# Fitting a helical minibinder to a c-type cytochrome

A tryptophan on a loop marks one end of this binding site, which continues across helices carrying leucine, isoleucine and polar side chains. The target is a c-type cytochrome from Bdellovibrionales, possibly just one domain of it.

Target: MKNSFLSTTTLMLLFLTVAQLAPCQSQIIAEATSNLVITCAGCHGTEGISNNPLWPNLAGQKKEYLSKQLLAFKNQDRKDPLMNPIASSLNEKDIELIAEHFSKKKE

Starting binder, 76 residues: SDEDIYNKLITQELKRMMKEVKELASDDDDATRKFLNMQEAMLRAAEAAPGSEQQPQIYAAIRKSLEEQLEKLKNQ

Here is the predicted structure of the unmutated complex.
Amino acid sequence: MKNSFLSTTTLMLLFLTVAQLAPCQSQIIAEATSNLVITCAGCHGTEGISNNPLWPNLAGQKKEYLSKQLLAFKNQDRKDPLMNPIASSLNEKDIELIAEHFSKKKE
Amino acid sequence: SDEDIYNKLITQELKRMMKEVKELASDDDDATRKFLNMQEAMLRAAEAAPGSEQQPQIYAAIRKSLEEQLEKLKNQ
């Protein structure tokens, strides 16, 4: 019992220290999302609510619709002189991260 | 005109901020490089846009994004 208890406590402490030394996959995804979202938020708001009547809200829009629209801007199937060059910089993973982020925002 | 002088000054400041972001980022920071490419695309679109009301709002959006990115990089 003493050896088993000490071994369990030592494993728990090692597990906690290793987790603090390396970012987990969710932190890496959140960091990548943060860099992309900072650009979007400049026009669409940090919460996806735009205070500019020229720029739509993104908050709460369906993930699949946001992805479809970003792809349409990127491919120039939907034309806008501002969104086309912005979207051309995005790959499919970037579009997925942006769409997921804003689809979860409260309207 | 006073508006032309203001636009030149804000554009120069935005480009200075972009250079500072680039200098603070590590050479292999692909996310920051993509961020800068998007800001440059927005700046060029604003410079090409004829509408004066939208242009200063785009400049303000770029500035806000650059300020947030600089704050983030300085805290790393």

Every structure and outcome here is a model's prediction, with no experiment behind it. The binder meets the target through helices 2 and 3. Each candidate adds substitutions to the parent, meaning the best design so far.

## Candidate 1

Honestly, M to F at position 38 looks like a big step backward in predicted binding. In helix 2, the binder's M38 rests against target T39, while the ring also reaches L36, I86 and L90. Neighboring contacts shift, including the loss of binder A41 against target P85, so perhaps the rigid ring disturbs the helix's fit.

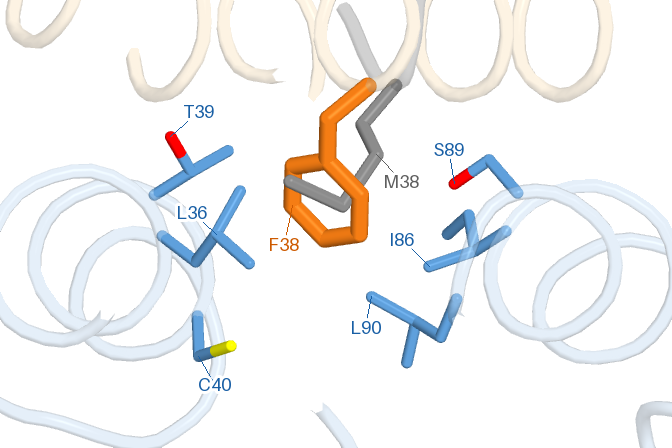
M to F at position 38 near target L36, T39, I86 and L90, with the old side chain gray, the new one orange and the target blue. These views use one predicted model apiece and draw its polar contacts as dashes; some don't hold up in repeat predictions, and the text doesn't count them.

## Candidate 2

F to W at position 35 with M to Q at position 42 is predicted to be highly unfavorable for binding. The parent's F35 lies against target I38, and its M42 against L82 and I86. The candidate cannot be placed reliably. A polar amide may suit that greasy patch poorly, but the larger ring could also be responsible.

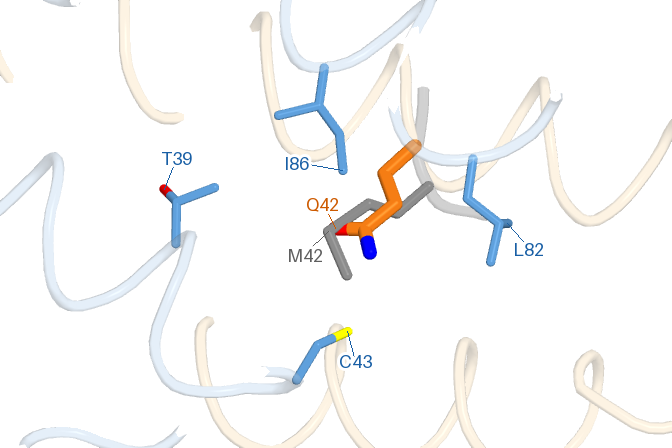
M to Q at position 42, with target T39, C43, L82 and I86.

## Candidate 3

The binder with F to L at position 35 should bind less avidly than the parent. The leucine meets target N35 instead of I38. Losing a hydrophobic partner is a plausible cost, and the parent stays.

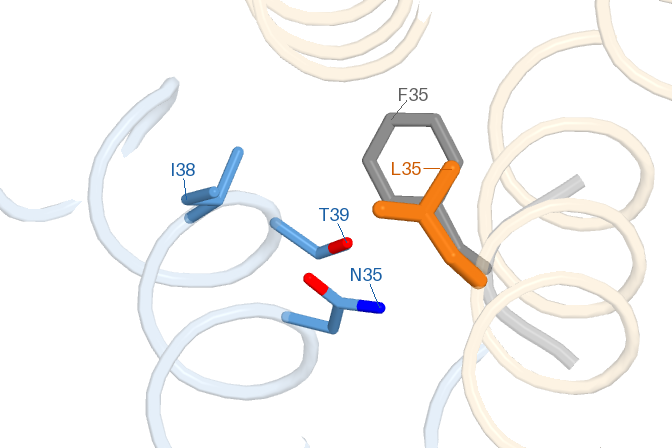
F to L at position 35, with target N35, I38 and T39.

## Candidate 4

The calculations indicate that Q to M at position 69 with K to R at position 72 is neutral toward complex formation. In helix 3, methionine settles against target N35, which glutamine only grazed. Arginine keeps lysine's hydrogen bond to N35, adds one to S34 and touches I38. The extra contacts bring no clear gain, so neither substitution is kept.

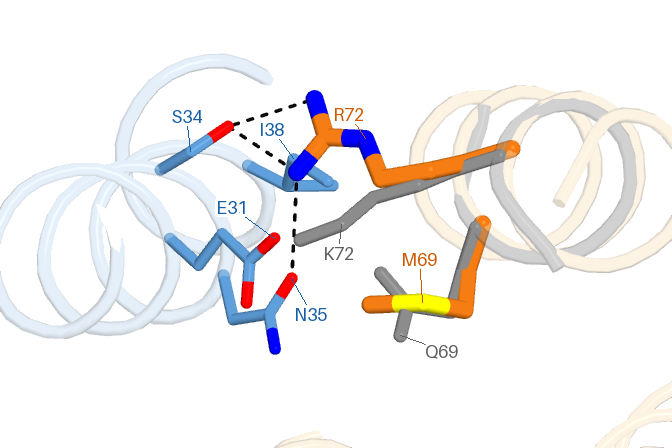
Q to M at position 69 and K to R at position 72, with target E31, S34, N35 and I38.

## Candidate 5

With N to H at position 37, Q to V at position 57 and K to T at position 72, predicted affinity falls. Histidine gains a hydrogen bond to target S89. Valine still touches target W55 but cannot replace glutamine's bond to N52, and the short threonine loses hold of N35. Those losses may outweigh the gain.

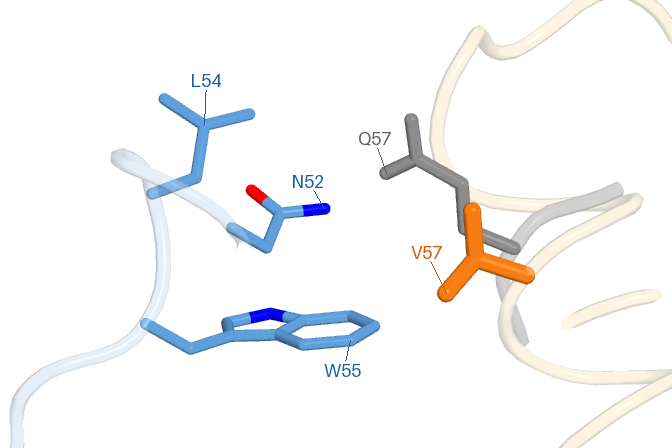
Q to V at position 57, with target N52, L54 and W55.

## Candidate 6

K to G at position 34, A to E at position 45 and K to I at position 72 together look like a major setback for predicted binding. No dependable complex emerges. The substitutions remove the side chains that form a salt bridge with target D94 and a hydrogen bond with N35, and put a charge where alanine met L82. Any of these could matter.

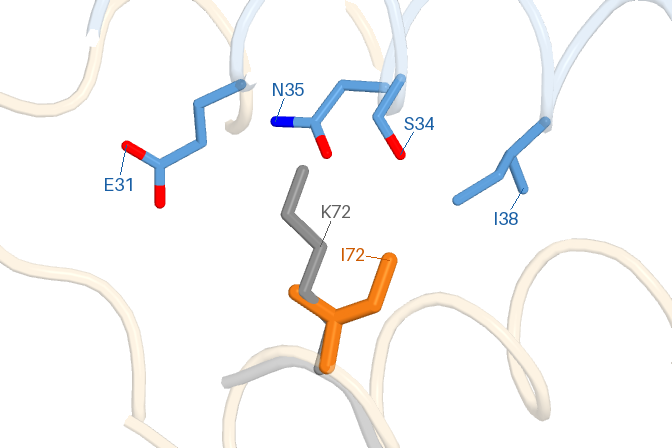
K to I at position 72, with target E31, S34, N35 and I38.

## Candidate 7

A to M at position 49 is favorable for predicted binding, and this becomes the parent. The alanine, in a binder loop, had no lasting partner, whereas methionine reaches target P81. Covering that nonpolar ring probably extends the interface. Binder Q69 also gains a hydrogen bond to target N35.

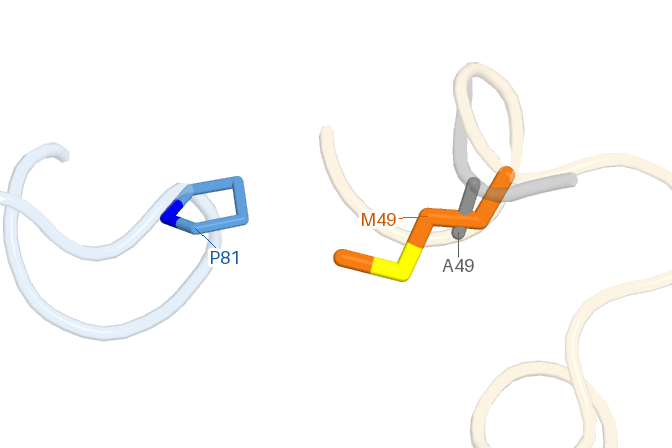
A to M at position 49, with target P81.

## Candidate 8

With K to T at position 34, Q to F at position 39 and A to G at position 61, the binder should bind about as avidly as the parent, which stays. Threonine gives up the salt bridge to target D94. Phenylalanine leans on target T39 in place of glutamine's hydrogen bond, and glycine only brushes G42, where alanine sat snugly. Gains and losses may cancel.

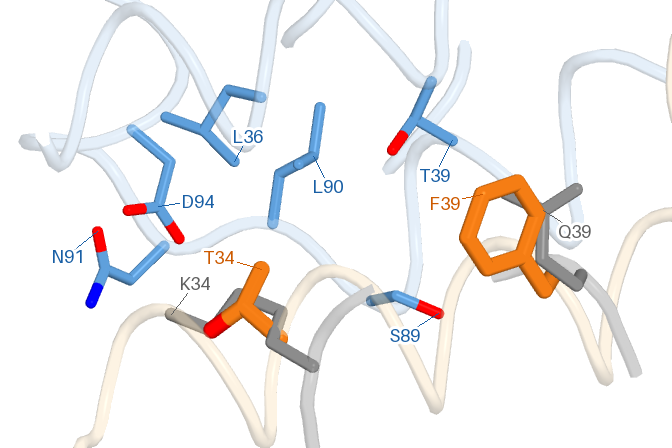
K to T at position 34 and Q to F at position 39, with target L36, T39, L90 and D94.

## Candidate 9

By calculation, K to T at position 34 with Q to Y at position 39 favors complex formation, and both are carried forward. Threonine trades the salt bridge with target D94 for contact with L36. Tyrosine lies against target T39 while preserving a hydrogen bond to it. The edge over the previous candidate could come from that hydroxyl, from retaining binder A61, or both.

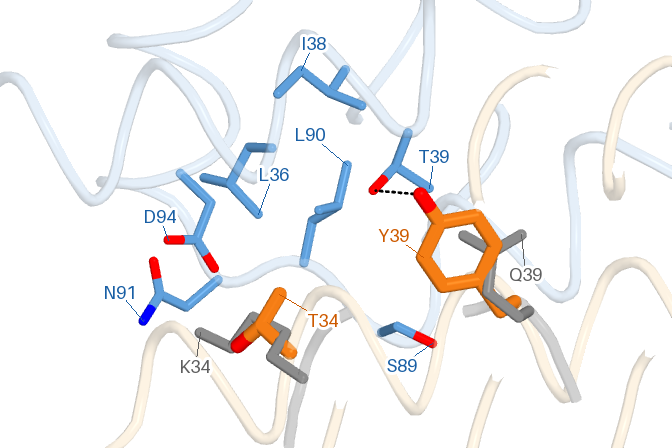
K to T at position 34 and Q to Y at position 39, with target L36, T39 and D94.

## Candidate 10

Q to P at position 57 and Q to R at position 69 modify helix 3, and predicted affinity drops sharply. Arginine exchanges contact with target I38 for a salt bridge to E31 and a hydrogen bond to N35. Proline stays against target W55 but loses the bond to N52. It may also distort the helix, since binder Q54 and S65 each lose a hydrogen bond.

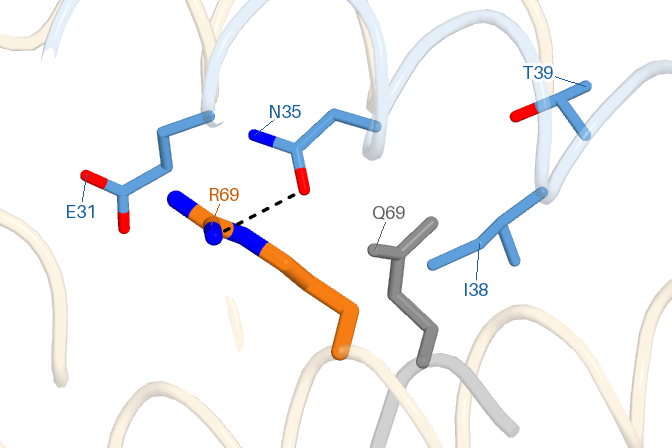
Q to R at position 69, with target E31, N35, I38 and T39.

## Candidate 11

Honestly, F to Y at position 35 with A to D at position 61 looks much worse in the model, which finds no convincing arrangement. The parent's F35 now touches target N35, and its A61 nestles against G42, C43 and W55. Burying aspartate there would probably be costly, though tyrosine may share the blame.

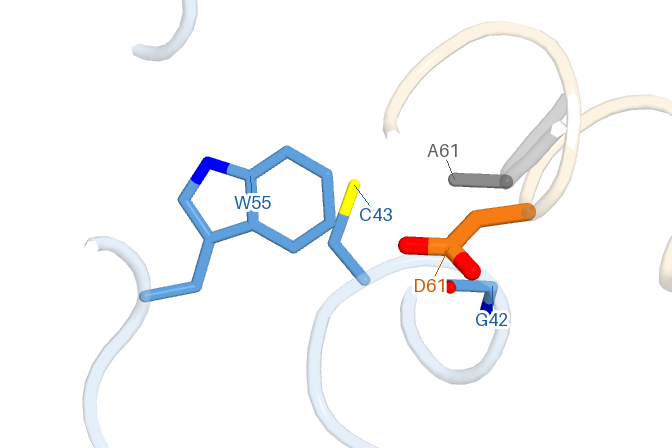
A to D at position 61, laid onto the parent's pose, with target G42, C43 and W55.

## Candidate 12

F to W at position 35 with M to R at position 38 is strongly unfavorable for predicted binding, leaving the docking uncertain. Tryptophan adds bulk beside target N35, and arginine brings charge where methionine met T39 and L90. Their effects cannot be separated.

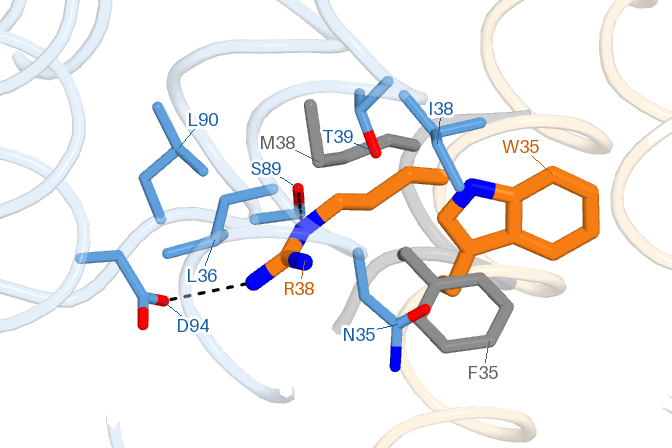
F to W at position 35 and M to R at position 38, with target N35, L36, T39 and L90.

## Candidate 13

The binder with M to V at position 42 and K to E at position 72 should bind far less avidly than the parent. No reliable complex is found. Valine may be too short to reach target I86 as methionine does. The parent's K72 contacts target N35 and I38 and forms a salt bridge with E31, which glutamate would likely repel.

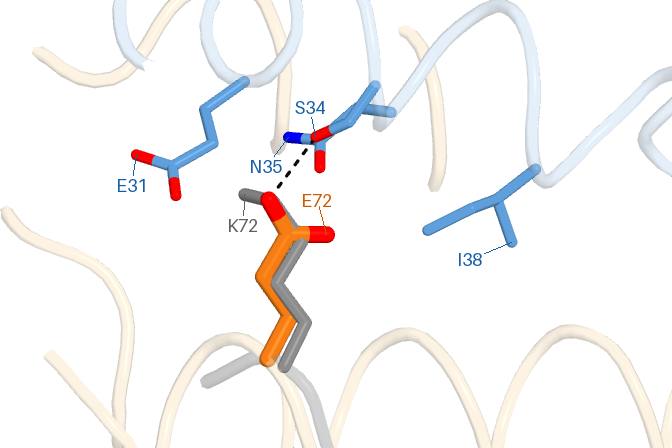
K to E at position 72, with target E31, S34, N35 and I38.

## Candidate 14

The calculations indicate that F to M at position 35 with A to F at position 41 heavily disfavors complex formation. The binder's placement is again unresolved. Its A41 sits directly against target P85, possibly leaving no room for a ring, while methionine's effect beside target N35 is unknown.

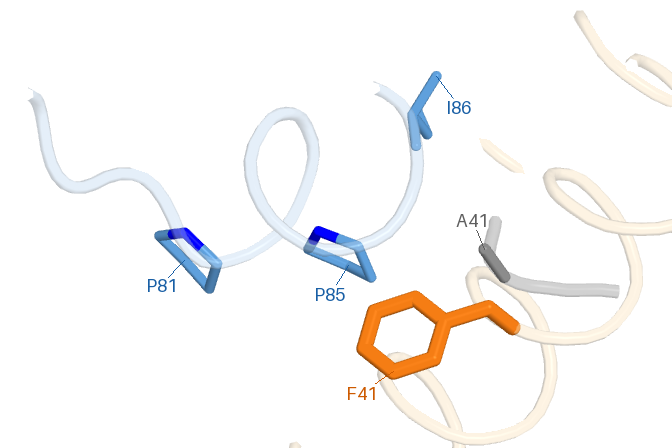
A to F at position 41, laid onto the parent's pose, with target P81, P85 and I86.

## Candidate 15

With T to M at position 32, F to P at position 35 and Y to W at position 39, predicted affinity rises, giving a new parent. Methionine reaches target N35, where threonine had no regular partner, and proline keeps phenylalanine's contact with that residue. Tryptophan covers target T39 without tyrosine's hydrogen bond, while binder S65 loses its bonds to the target backbone. Better shape matching may compensate, but no single substitution can take the credit.

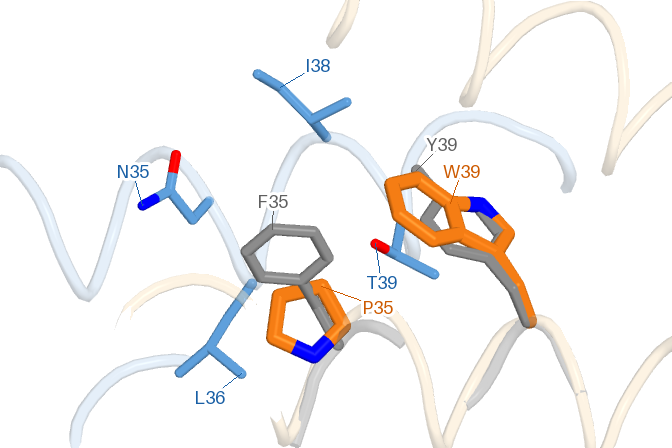
F to P at position 35 and Y to W at position 39, with target N35, L36, I38 and T39.

## Candidate 16

A to L at position 31 looks like a wash for predicted binding and is not kept. Alanine only skimmed target N35. Leucine touches target E31 and A32, and its backbone hydrogen-bonds to N35. The contacts do not explain the lack of benefit.

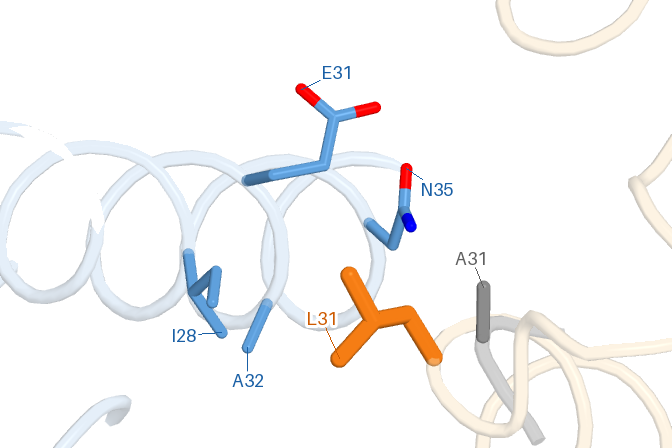
A to L at position 31, with target I28, E31, A32 and N35.

## What this target wants

Candidate 15 is the best design, with a confidently modelled interface and much better predicted binding than the start. It differs by M32, T34, P35, W39 and M49.

Final binder: SDEDIYNKLITQELKRMMKEVKELASDDDDAMRTPLNMWEAMLRAAEAMPGSEQQPQIYAAIRKSLEEQLEKLKNQ

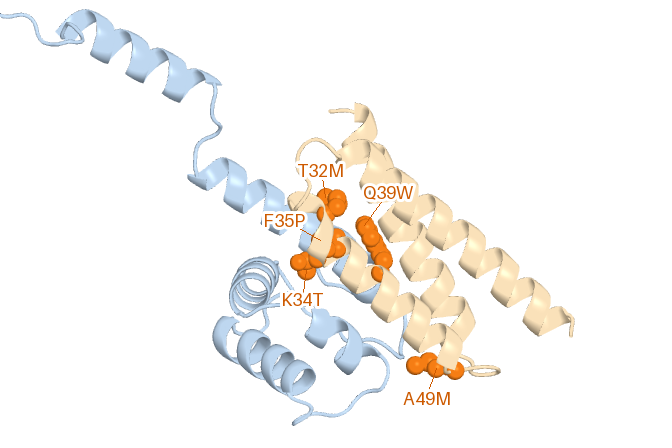
The final complex, with the target pale blue, the binder pale orange and side chains that differ from the start as orange spheres.

The predictions favor flexible, nonpolar side chains over the target's hydrophobic surface: binder M38 against T39, I86 and L90, M42 against I86, and M49 against P81. Binder I58 covers target W55 and L82. They also favor an aromatic at binder position 39 over target T39, and accept M32 and P35 beside target N35, though these arrived in combinations.

Binder positions 41, 45 and 61 appear best kept as alanine, facing target P85, L82 and G42 respectively. The polar anchors worth keeping are binder Q57, bonded to target N52, and a long, positive side chain at position 72 near target E31, S34 and N35. The salt bridge to target D94 seems dispensable.

The clearest things to avoid are phenylalanine at binder position 38 and leucine at 35, each predicted to weaken binding on its own. Combined substitutions also caution against charge or bulk at those alanines, polar replacements for M38 or M42, and proline at 57. Extra contacts alone do not guarantee better predicted binding.